Designing a minibinder for a plant protein phosphatase

Target, a protein phosphatase from Mesangiospermae: MFNSNQALHVANIGDSGFIVIRNGAVYDKSSPGSHKFNYPCRIKRGDDPSKFVVVYRIDLDDGDVIVTATDGLFDNLYNREIASVVFKSLQANLKPEEIAAVLAVRAQEVGKSETGWSPFADAVQAAGYVGYTGGKLDDVTVIVSLVQKFSK

Starting binder: EELRLVPSPSSLLGAPAKKKSLTLAYLGDDDEDAEEFVDIMKAAFAAASDGGAIIRASPTKEEVIEFADALAKSYGSRELQ

This is the structural model for those sequences.
Amino acid sequence: MFNSNQALHVANIGDSGFIVIRNGAVYDKSSPGSHKFNYPCRIKRGDDPSKFVVVYRIDLDDGDVIVTATDGLFDNLYNREIASVVFKSLQANLKPEEIAAVLAVRAQEVGKSETGWSPFADAVQAAGYVGYTGGKLDDVTVIVSLVQKFSK
Amino acid sequence: EELRLVPSPSSLLGAPAKKKSLTLAYLGDDDEDAEEFVDIMKAAFAAASDGGAIIRASPTKEEVIEFADALAKSYGSRELQ
């Protein structure tokens, strides 16, 4: 009866991105593993920026949550942390804008910190700076989108 | 049954980013060709003058296209005015 042939379409240039959270876990995301197509440094030499557009098509379910954000979020909070905040916030009946604010504040708190673990610190350590800790102070922009079933 | 996407307003903390990036998202048909979307991305990214990170999630393709067109015109318009 109803047609469910819809999908999330995402297009991305640069370091902003998204994750899809389903049942409190990461279902899909813009991938660092797709770096082969999305290397910002390749844009610098007068190359056509369109060569670095990465597109995604993701099947969605009722209740899915999409977090779209700048890398100020993803450099500071692990995907599992983002999923946990979203899950707990939904249980507490927070609105999407309230969830977005919680994520942004937490990311900024980590970004201000010189101690602790973060995805950014992990990347710095992987680059050879053993023992690096703390976050990356940066602007944080977050949008939280709910996927809802509805009747026409 | 049909799905809808209900995005929040953006929550921004801190100064605008210096690095240019763009992420656009919408709910559409699962068999859509991406060619038009890619073209819109190219135009919007090229039009963003000083860079900065721009993200947008829209319920429909039409709304994300309107956003991208408005972005391109807003930057050009301000420079001319």
């Amino acid at each position: 009866m109803f047609n469910s042939n819809q999908a999330l379409h995402v297009a991305n240039i640069g370091d902003s991105g998204f994750i899809v959270i389903r049942n409190g876990a990461v279902y899909d995301k813009s991938s660092p593993g797709s770096h082969k197509f999305n290397y910002p440094c390749r844009i610098k030499r007068g190359d056509d920026p369109s060569k670095f557009v990465v597109v995604y098509r993701i099947d969605l379910d009722d209740g899915d949550v999409i977090v779209t954000a700048t890398d100020g979020l993803f450099d500071n909070l692990y995907n599992r942390e983002i999923a946990s905040v979203v899950f707990k916030s939904l249980q507490a009946n927070l609105k999407p804008e309230e969830i977005a604010a919680v994520l942004a504040v937490r990311a900024q708190e980590v970004g201000k910190s010189e101690t602790g673990w973060s995805p950014f610190a992990d990347a710095v350590q992987a680059a050879g700076y053993v023992g690096y800790t703390g976050g990356k102070l940066d602007d944080v922009t977050v949008i939280v989108s709910l996927v809802q079933k509805f009747s026409k | 049954e049909e799905l809808r996407l209900v995005p929040s307003p953006s929550s921004l903390l801190g100064a605008p980013a210096k690095k240019k990036s763009l992420t656009l998202a919408y709910l559409g048909d699962d068999d859509e060709d991406a060619e038009e979307f890619v073209d819109i991305m190219k135009a919007a990214f090229a039009a963003a003058s000083d860079g900065g990170a721009i993200i947008r999630a829209s319920p429909t393709k039409e709304e994300v296209i309107e956003f991208a067109d408005a972005l391109a015109k807003s930057y050009g318009s301000r420079e001319l005015q």

All structures and effects on binding described here are a model's predictions, plausible estimates rather than measurements.

Step 1. What does L3V/P7Q/A17V/I54V do to the starting binder? Prediction: computed binding goes down sharply. In the binder's first strand, L3 lies against target L60, D62 and V147, whereas the shorter V3 rests only on target K149. Binder Q7 adds a hydrogen bond to target S145, V17 loses the backbone bond to target D139, and V54 stays peripheral. Reduced hydrophobic contact at position 3 may contribute. The starting design remains the current lead.

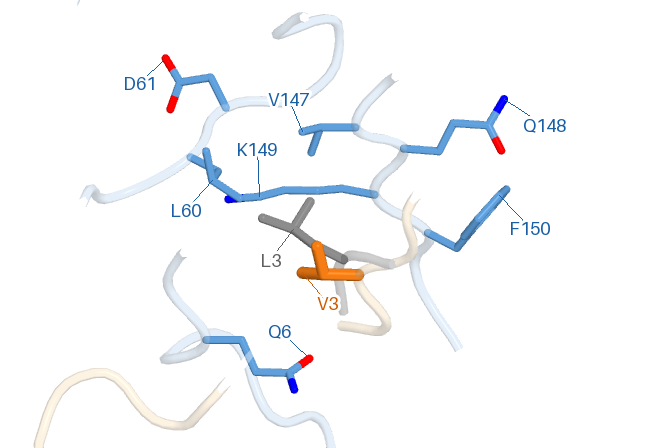
L3V near target L60, V147 and K149, with the old side chain in gray, the new one in orange and target residues in blue. In every panel, a dashed line is a polar contact in that particular model; some don't hold up in repeat predictions, and the text doesn't count them.

Step 2. How does the current lead respond to L3K/R4Y/Y26L/D31E? Prediction: the modelled interface deteriorates severely, and the binder cannot be placed reliably. In the current lead, binder R4 hydrogen-bonds to target Q148, Y26 lies against target H9, and D31 only grazes target R57. A charged lysine may suit L3's partly hydrophobic site poorly, but the new contacts are unknown. The variant is dropped.

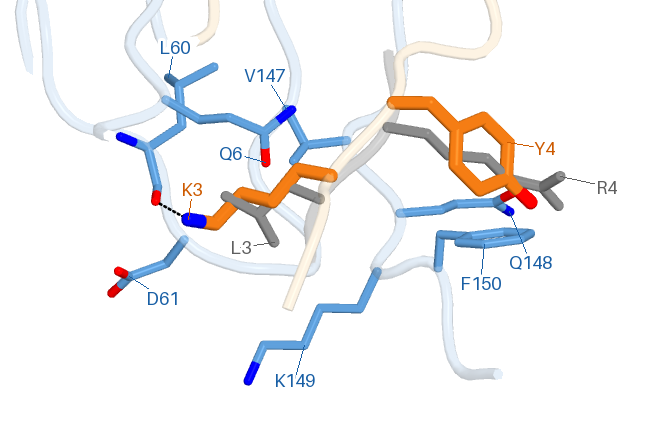
L3K and R4Y beside target L60, V147, Q148 and F150.

Step 3. What follows from L13I/L24V/F37E/M41L? Prediction: computed binding is essentially unchanged. Binder I13 keeps leucine's contacts with target A104, V105 and Q108, and V24 keeps the backbone bond to target A11. In the binder's first helix, E37 gives up phenylalanine's packing on target H9, V10 and A11, and L41 retains little of methionine's contact. New contacts from binder L22 to target A11, I13 and S16 may compensate. The current lead stays.

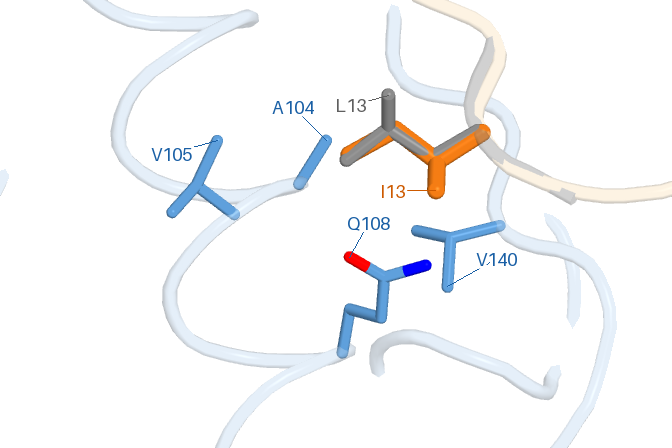
L13I with target A104, V105, Q108 and V140.

Step 4. Where does Y26G/D30S/I54L take the design? Prediction: computed binding drops steeply, with no dependable model of the complex. Binder Y26 had paired with target H9, D30 had made backbone bonds to target N5 and R57, and I54 was marginal. Glycine is flexible and a poor strand former, so it could loosen the binder's second strand, though its effect is not isolated. None of these is kept.

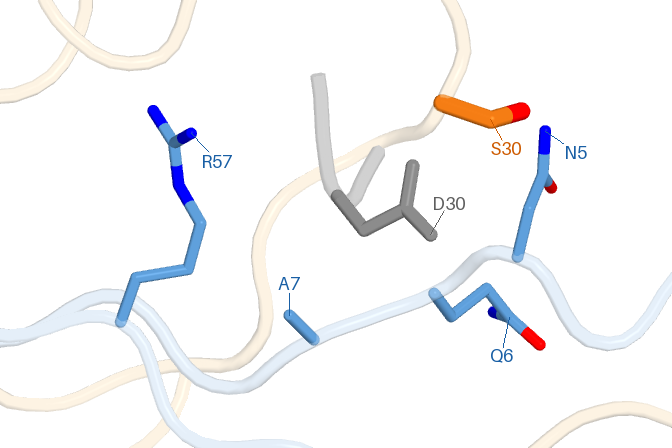
D30S, laid onto the current lead's pose, near target N5 and R57.

Step 5. What is the effect of L5M/S21A/G28K? Prediction: a large fall in predicted affinity. Binder M5 reaches beyond target S145 to L8 and I66, but A21 lacks the hydroxyl that bonded to target S16. Binder K28 keeps its backbone bond to target A7 and now leans on H9, while neighbouring D29 loses its bond to that histidine. A side chain at 28 may disturb this end of the strand. The current lead stands.

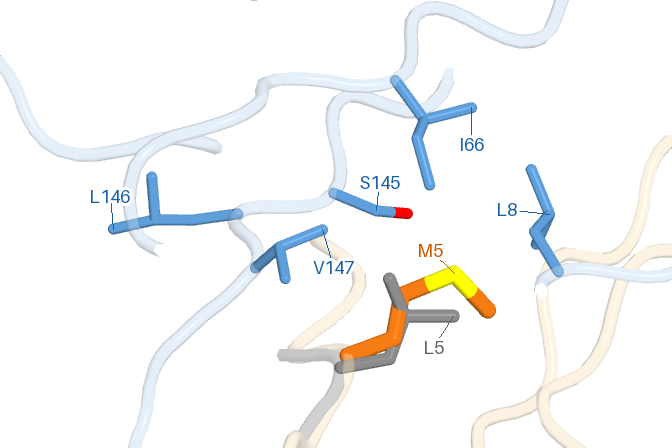
L5M among target L8, I66 and S145.

Step 6. How does S10V/D30A/E32D fare? Prediction: the modelled interface improves. Binder S10 had rested on target I143; V10 instead packs against A100 and A101 of a target helix and takes up the backbone pairing with target V142. Valine favors strands and plausibly suits this small nonpolar patch. Binder A30 preserves the backbone bonds to target N5 and R57, while the shorter D32 loses its bond to R57 and only brushes target H9. All three are carried forward in the new current lead.

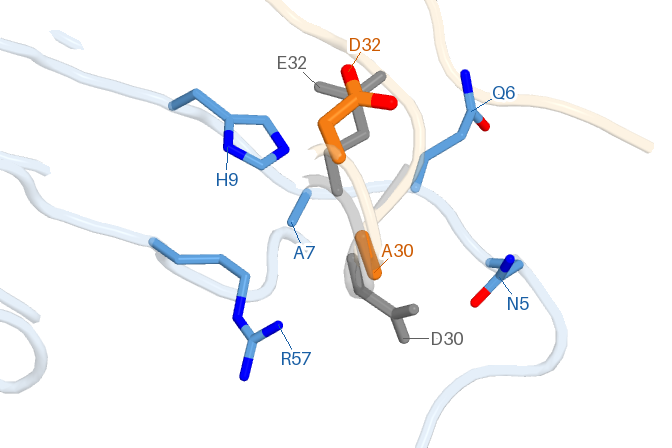
D30A and E32D near target N5, H9 and R57.

Step 7. What happens with V10T/K19M/Y26F/E35P? Prediction: computed binding goes down. Binder T10 returns to target I143, as serine did, giving up A100, A101 and the V142 pairing. Threonine is close to valine in shape, which suggests that this patch prefers a nonpolar side chain. Binder F26 keeps tyrosine's contacts, and M19 and P35 lose only faint ones, although proline could also strain the helix. The current lead is retained.

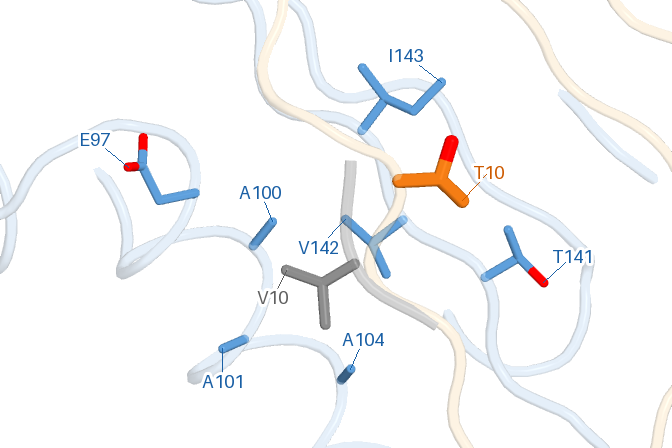
V10T with target A100, A101, V142 and I143.

Step 8. What does S21N/F37Y/V38S do? Prediction: predicted binding is greatly reduced. Binder N21 trades the hydrogen bond to target S16 for one to the backbone of D15. Binder Y37 hydrogen-bonds to target H9 but leaves V10 and A11, and S38 loses valine's packing on target Y39, C41 and V53. New polar contacts may be poor compensation for the lost packing, though step 3 tolerated a similar loss at 37. This set is discarded.

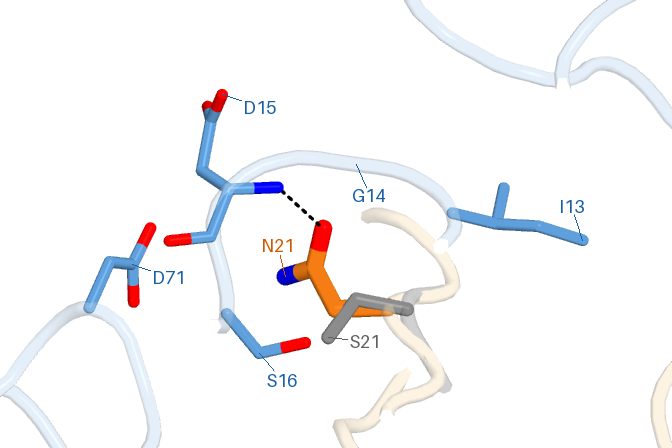
S21N beside target G14, D15 and S16.

Step 9. How is binding affected by L3Y/G14P/L24Y/E35Q? Prediction: computed binding goes down a long way. Binder Y3 reaches target S4 and D61 but leaves the hydrophobic L60. Binder P14 loses glycine's backbone bond to target D139, and proline, which has no amide hydrogen, may also restrict the loop. Binder Y24 keeps its pairing with target A11, Q35 remains marginal, and M41 slips off target N12 and V53. Nothing is carried forward.

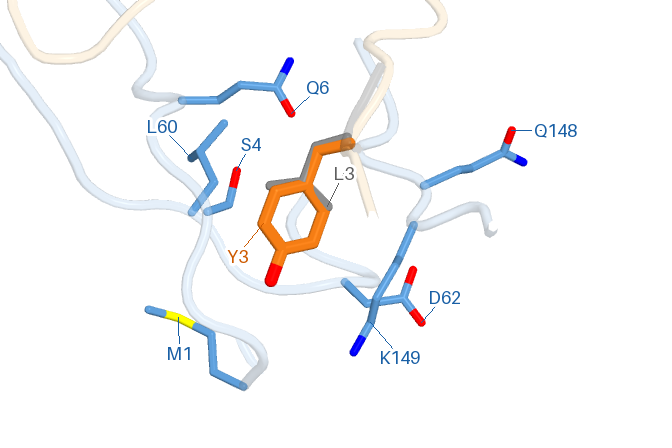
L3Y near target S4, L60, D62 and K149.

Step 10. What comes of R4Y/P9M/E35Y? Prediction: predicted affinity falls. Binder Y4 keeps the backbone pairing with target Q148 but loses arginine's additional hydrogen bond and its packing on Q148 and F150. Binder M9 gains contact with target T141 and I143, where proline did little, and Y35 has no lasting partner. The loss at position 4 may outweigh that gain. The current lead holds.

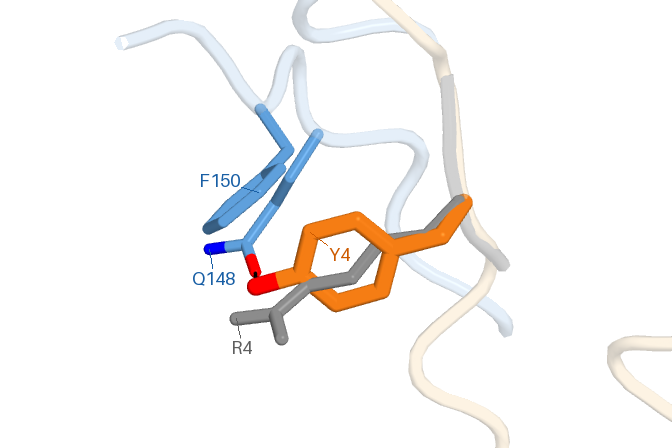
R4Y next to target Q148 and F150.

Step 11. How does the design respond to L13V/Y26Q/F45W? Prediction: the modelled interface deteriorates. Binder L13 now makes a backbone bond to target Q108, whereas V13 packs on A104 and Q108 and pairs with V140, suggesting a shifted loop. Binder Q26 keeps its backbone bond to target H9 but loses the ring's packing. Binder W45 stays on target I13 and exchanges K51 for I43 and P49. The contacts point to no single cause, and the variant is set aside.

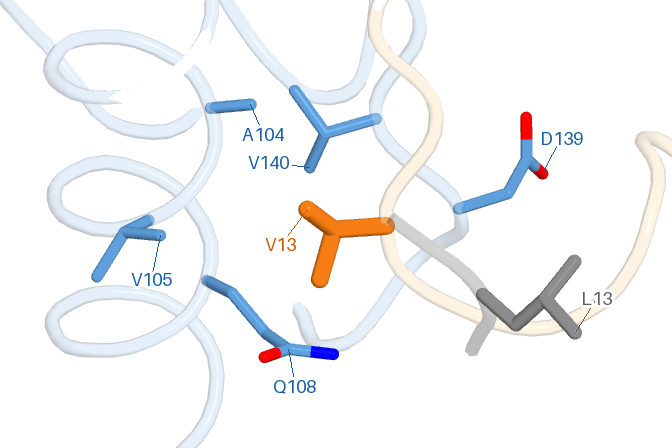
L13V with target A104, Q108 and V140.

Step 12. What is the effect of S8A/P9E/A15R/K42V? Prediction: predicted affinity rises. Binder A8 keeps serine's contacts with target P96, E97 and V144. Binder E9 lies across target T141 and I143, and removing proline may let the strand sit more regularly. Binder R15 extends its backbone bonding from target D139 to L137 as well. In the helix, nonpolar V42 settles on target P49 and S50, where lysine had touched C41. The credit cannot be divided, and all four enter the new current lead.

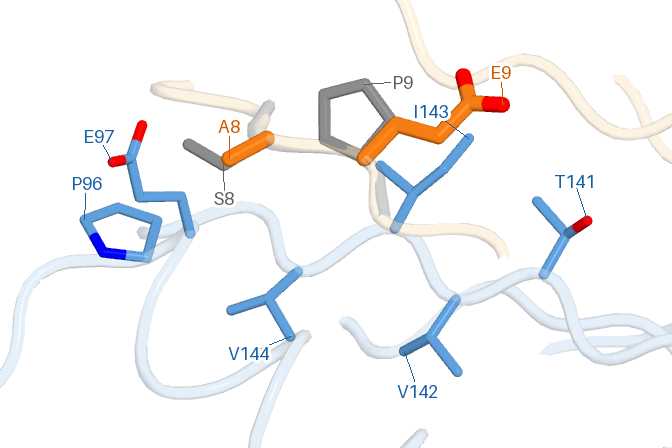
S8A and P9E along target P96, E97, T141, I143 and V144.

Step 13. What follows from E9Y/G14R/D32H? Prediction: computed binding goes down heavily. Binder Y9 covers the same target residues as glutamate, and H32 gains packing on target H9. However, R14 loses the backbone bond to target D139, and neighbouring binder L13 and R15 lose theirs to target Q108 and L137. Together with step 9, this suggests that the loop relies on glycine's conformational freedom. The current lead is kept.

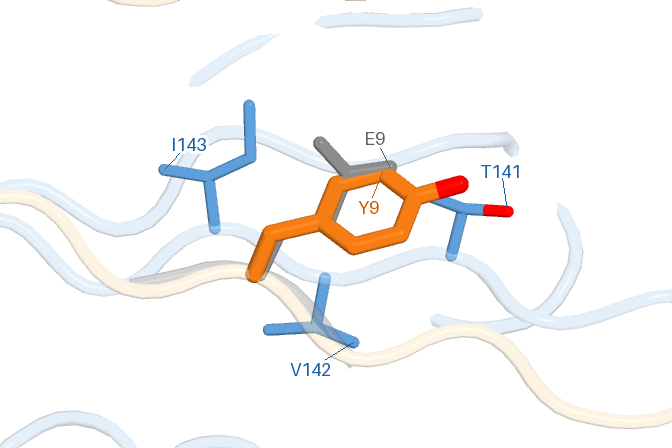
E9Y over target T141, V142 and I143.

Step 14. Where does E1M/P7R/Y26E/A53D lead? Prediction: predicted binding is much reduced, and the binder's position becomes uncertain. Binder E1 and P7 had only light contacts, while Y26 packed on target H9 and A53, in the third strand, on target T70. Adding charge at those last two sites could be costly, but there is no reliable structure to confirm it. The variant goes no further.

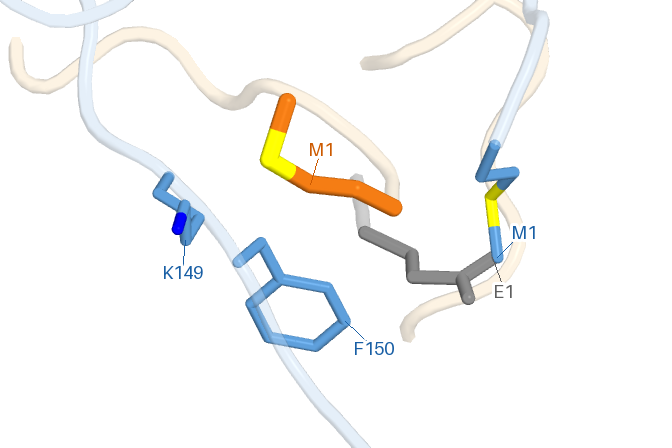
E1M near target M1, K149 and F150.

Step 15. How does L22Y/A25R/I55T fare? Prediction: the modelled interface deteriorates markedly. Binder Y22 keeps the backbone bond to target I13. Binder R25 extends from target V10 to L8 and hydrogen-bonds to S145, placing a charge among hydrophobic residues. The smaller, more polar T55 still touches target T68 and A69 but loses T70, T141 and I143. Either of these last two substitutions could be responsible. The current lead remains.

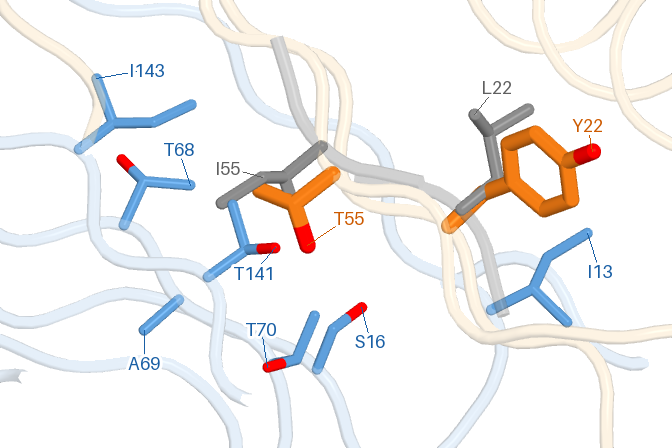
I55T and L22Y with target I13, T68, A69, T70, T141 and I143.

Step 16. What does E2Y/T23S/Y26W/V38M do? Prediction: computed binding goes down. Binder Y2 loses the salt bridge to target K152. Binder S23 keeps the hydrogen bond to target N12 but loses those to S16 and G17, along with packing on T68. Binder W26 spreads onto target V10 and A11, apparently displacing binder F37 from H9 and V10, while M38 adds contact with target S50. The extra bulk seems not to repay the losses, and the set is not adopted.

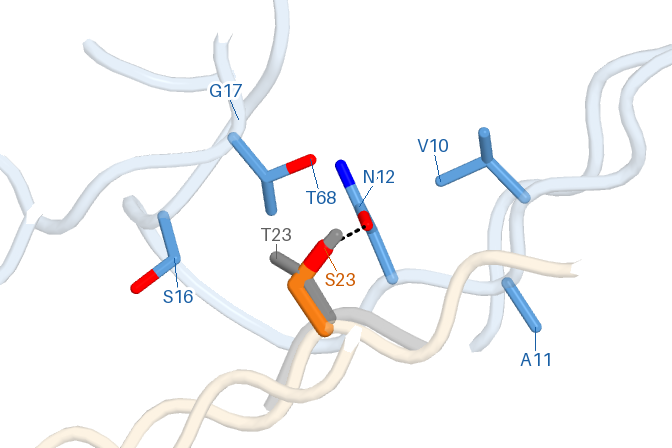
T23S among target N12, S16, G17 and T68.

Step 17. What happens with L22Y/G28V/D31E/F37L? Prediction: predicted affinity falls steeply. Binder Y22 adds packing on target I13, L37 loses phenylalanine's contacts, and position 31 remains without a stable partner. Like lysine in step 5, binder V28 leans on target H9 while D29 loses its bond there; binder A30 also lets go of target R57. The repeated pattern suggests little room for a side chain at 28. The current lead is unchanged.

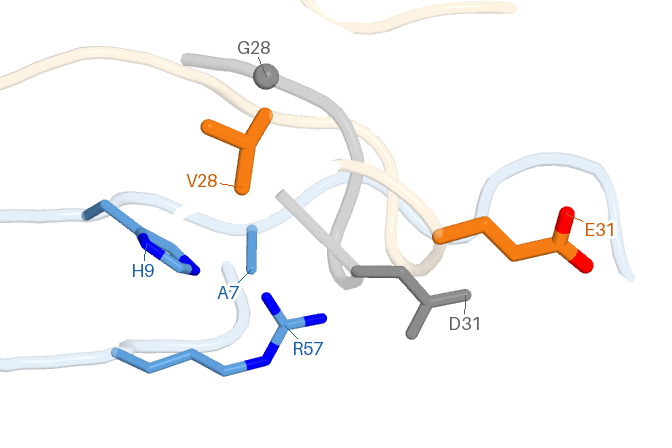
G28V and D31E near target A7, H9 and R57.

The best design overall comes from step 12 and carries S8A/P9E/S10V/A15R/D30A/E32D/K42V. Its predicted binding is improved over the start, and its interface is modelled with confidence.

Final binder: EELRLVPAEVSLLGRPAKKKSLTLAYLGDADDDAEEFVDIMVAAFAAASDGGAIIRASPTKEEVIEFADALAKSYGSRELQ

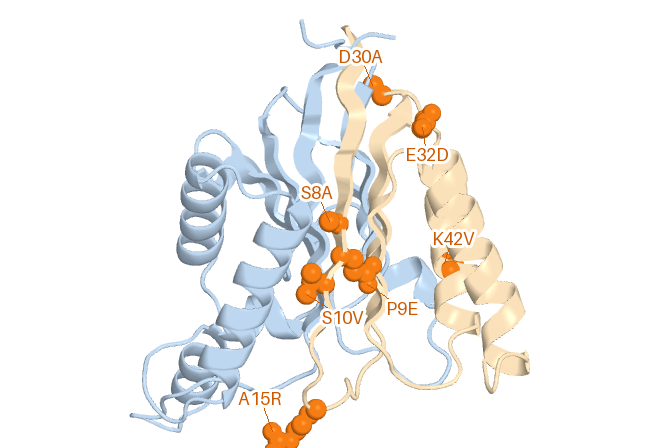
The final complex, with the target in pale blue, the binder in pale orange and side chains that differ from the start as orange spheres.

The predictions favor a binder that pairs backbone to backbone with two target strands, V140 to F150 and A7 to I13. Because substitutions came in groups, individual preferences are inferences. Along the binder's first strand, the favored residues are an acidic E2 for target K152, leucine at 3 for L60 and V147, arginine at 4 for Q148 and F150, and nonpolar V10 and L12 against the target helix from A100 to Q108.

In the binder's second strand, the hydroxyls of S21 and T23 suit target S16 and N12, and Y26 covers target H9. Hydrophobic binder residues V38, V42 and F45 meet target V53, P49 and I13, while I55 spans target T68 to T70, T141 and I143. Binder F37 and M41 add packing but can be replaced in at least one combination.

The predictions argue against replacing the glycines at binder positions 14 and 28, exchanging L3 or Y26, putting polar residues at 10 or 55, and adding bulk at the expense of existing hydrogen bonds.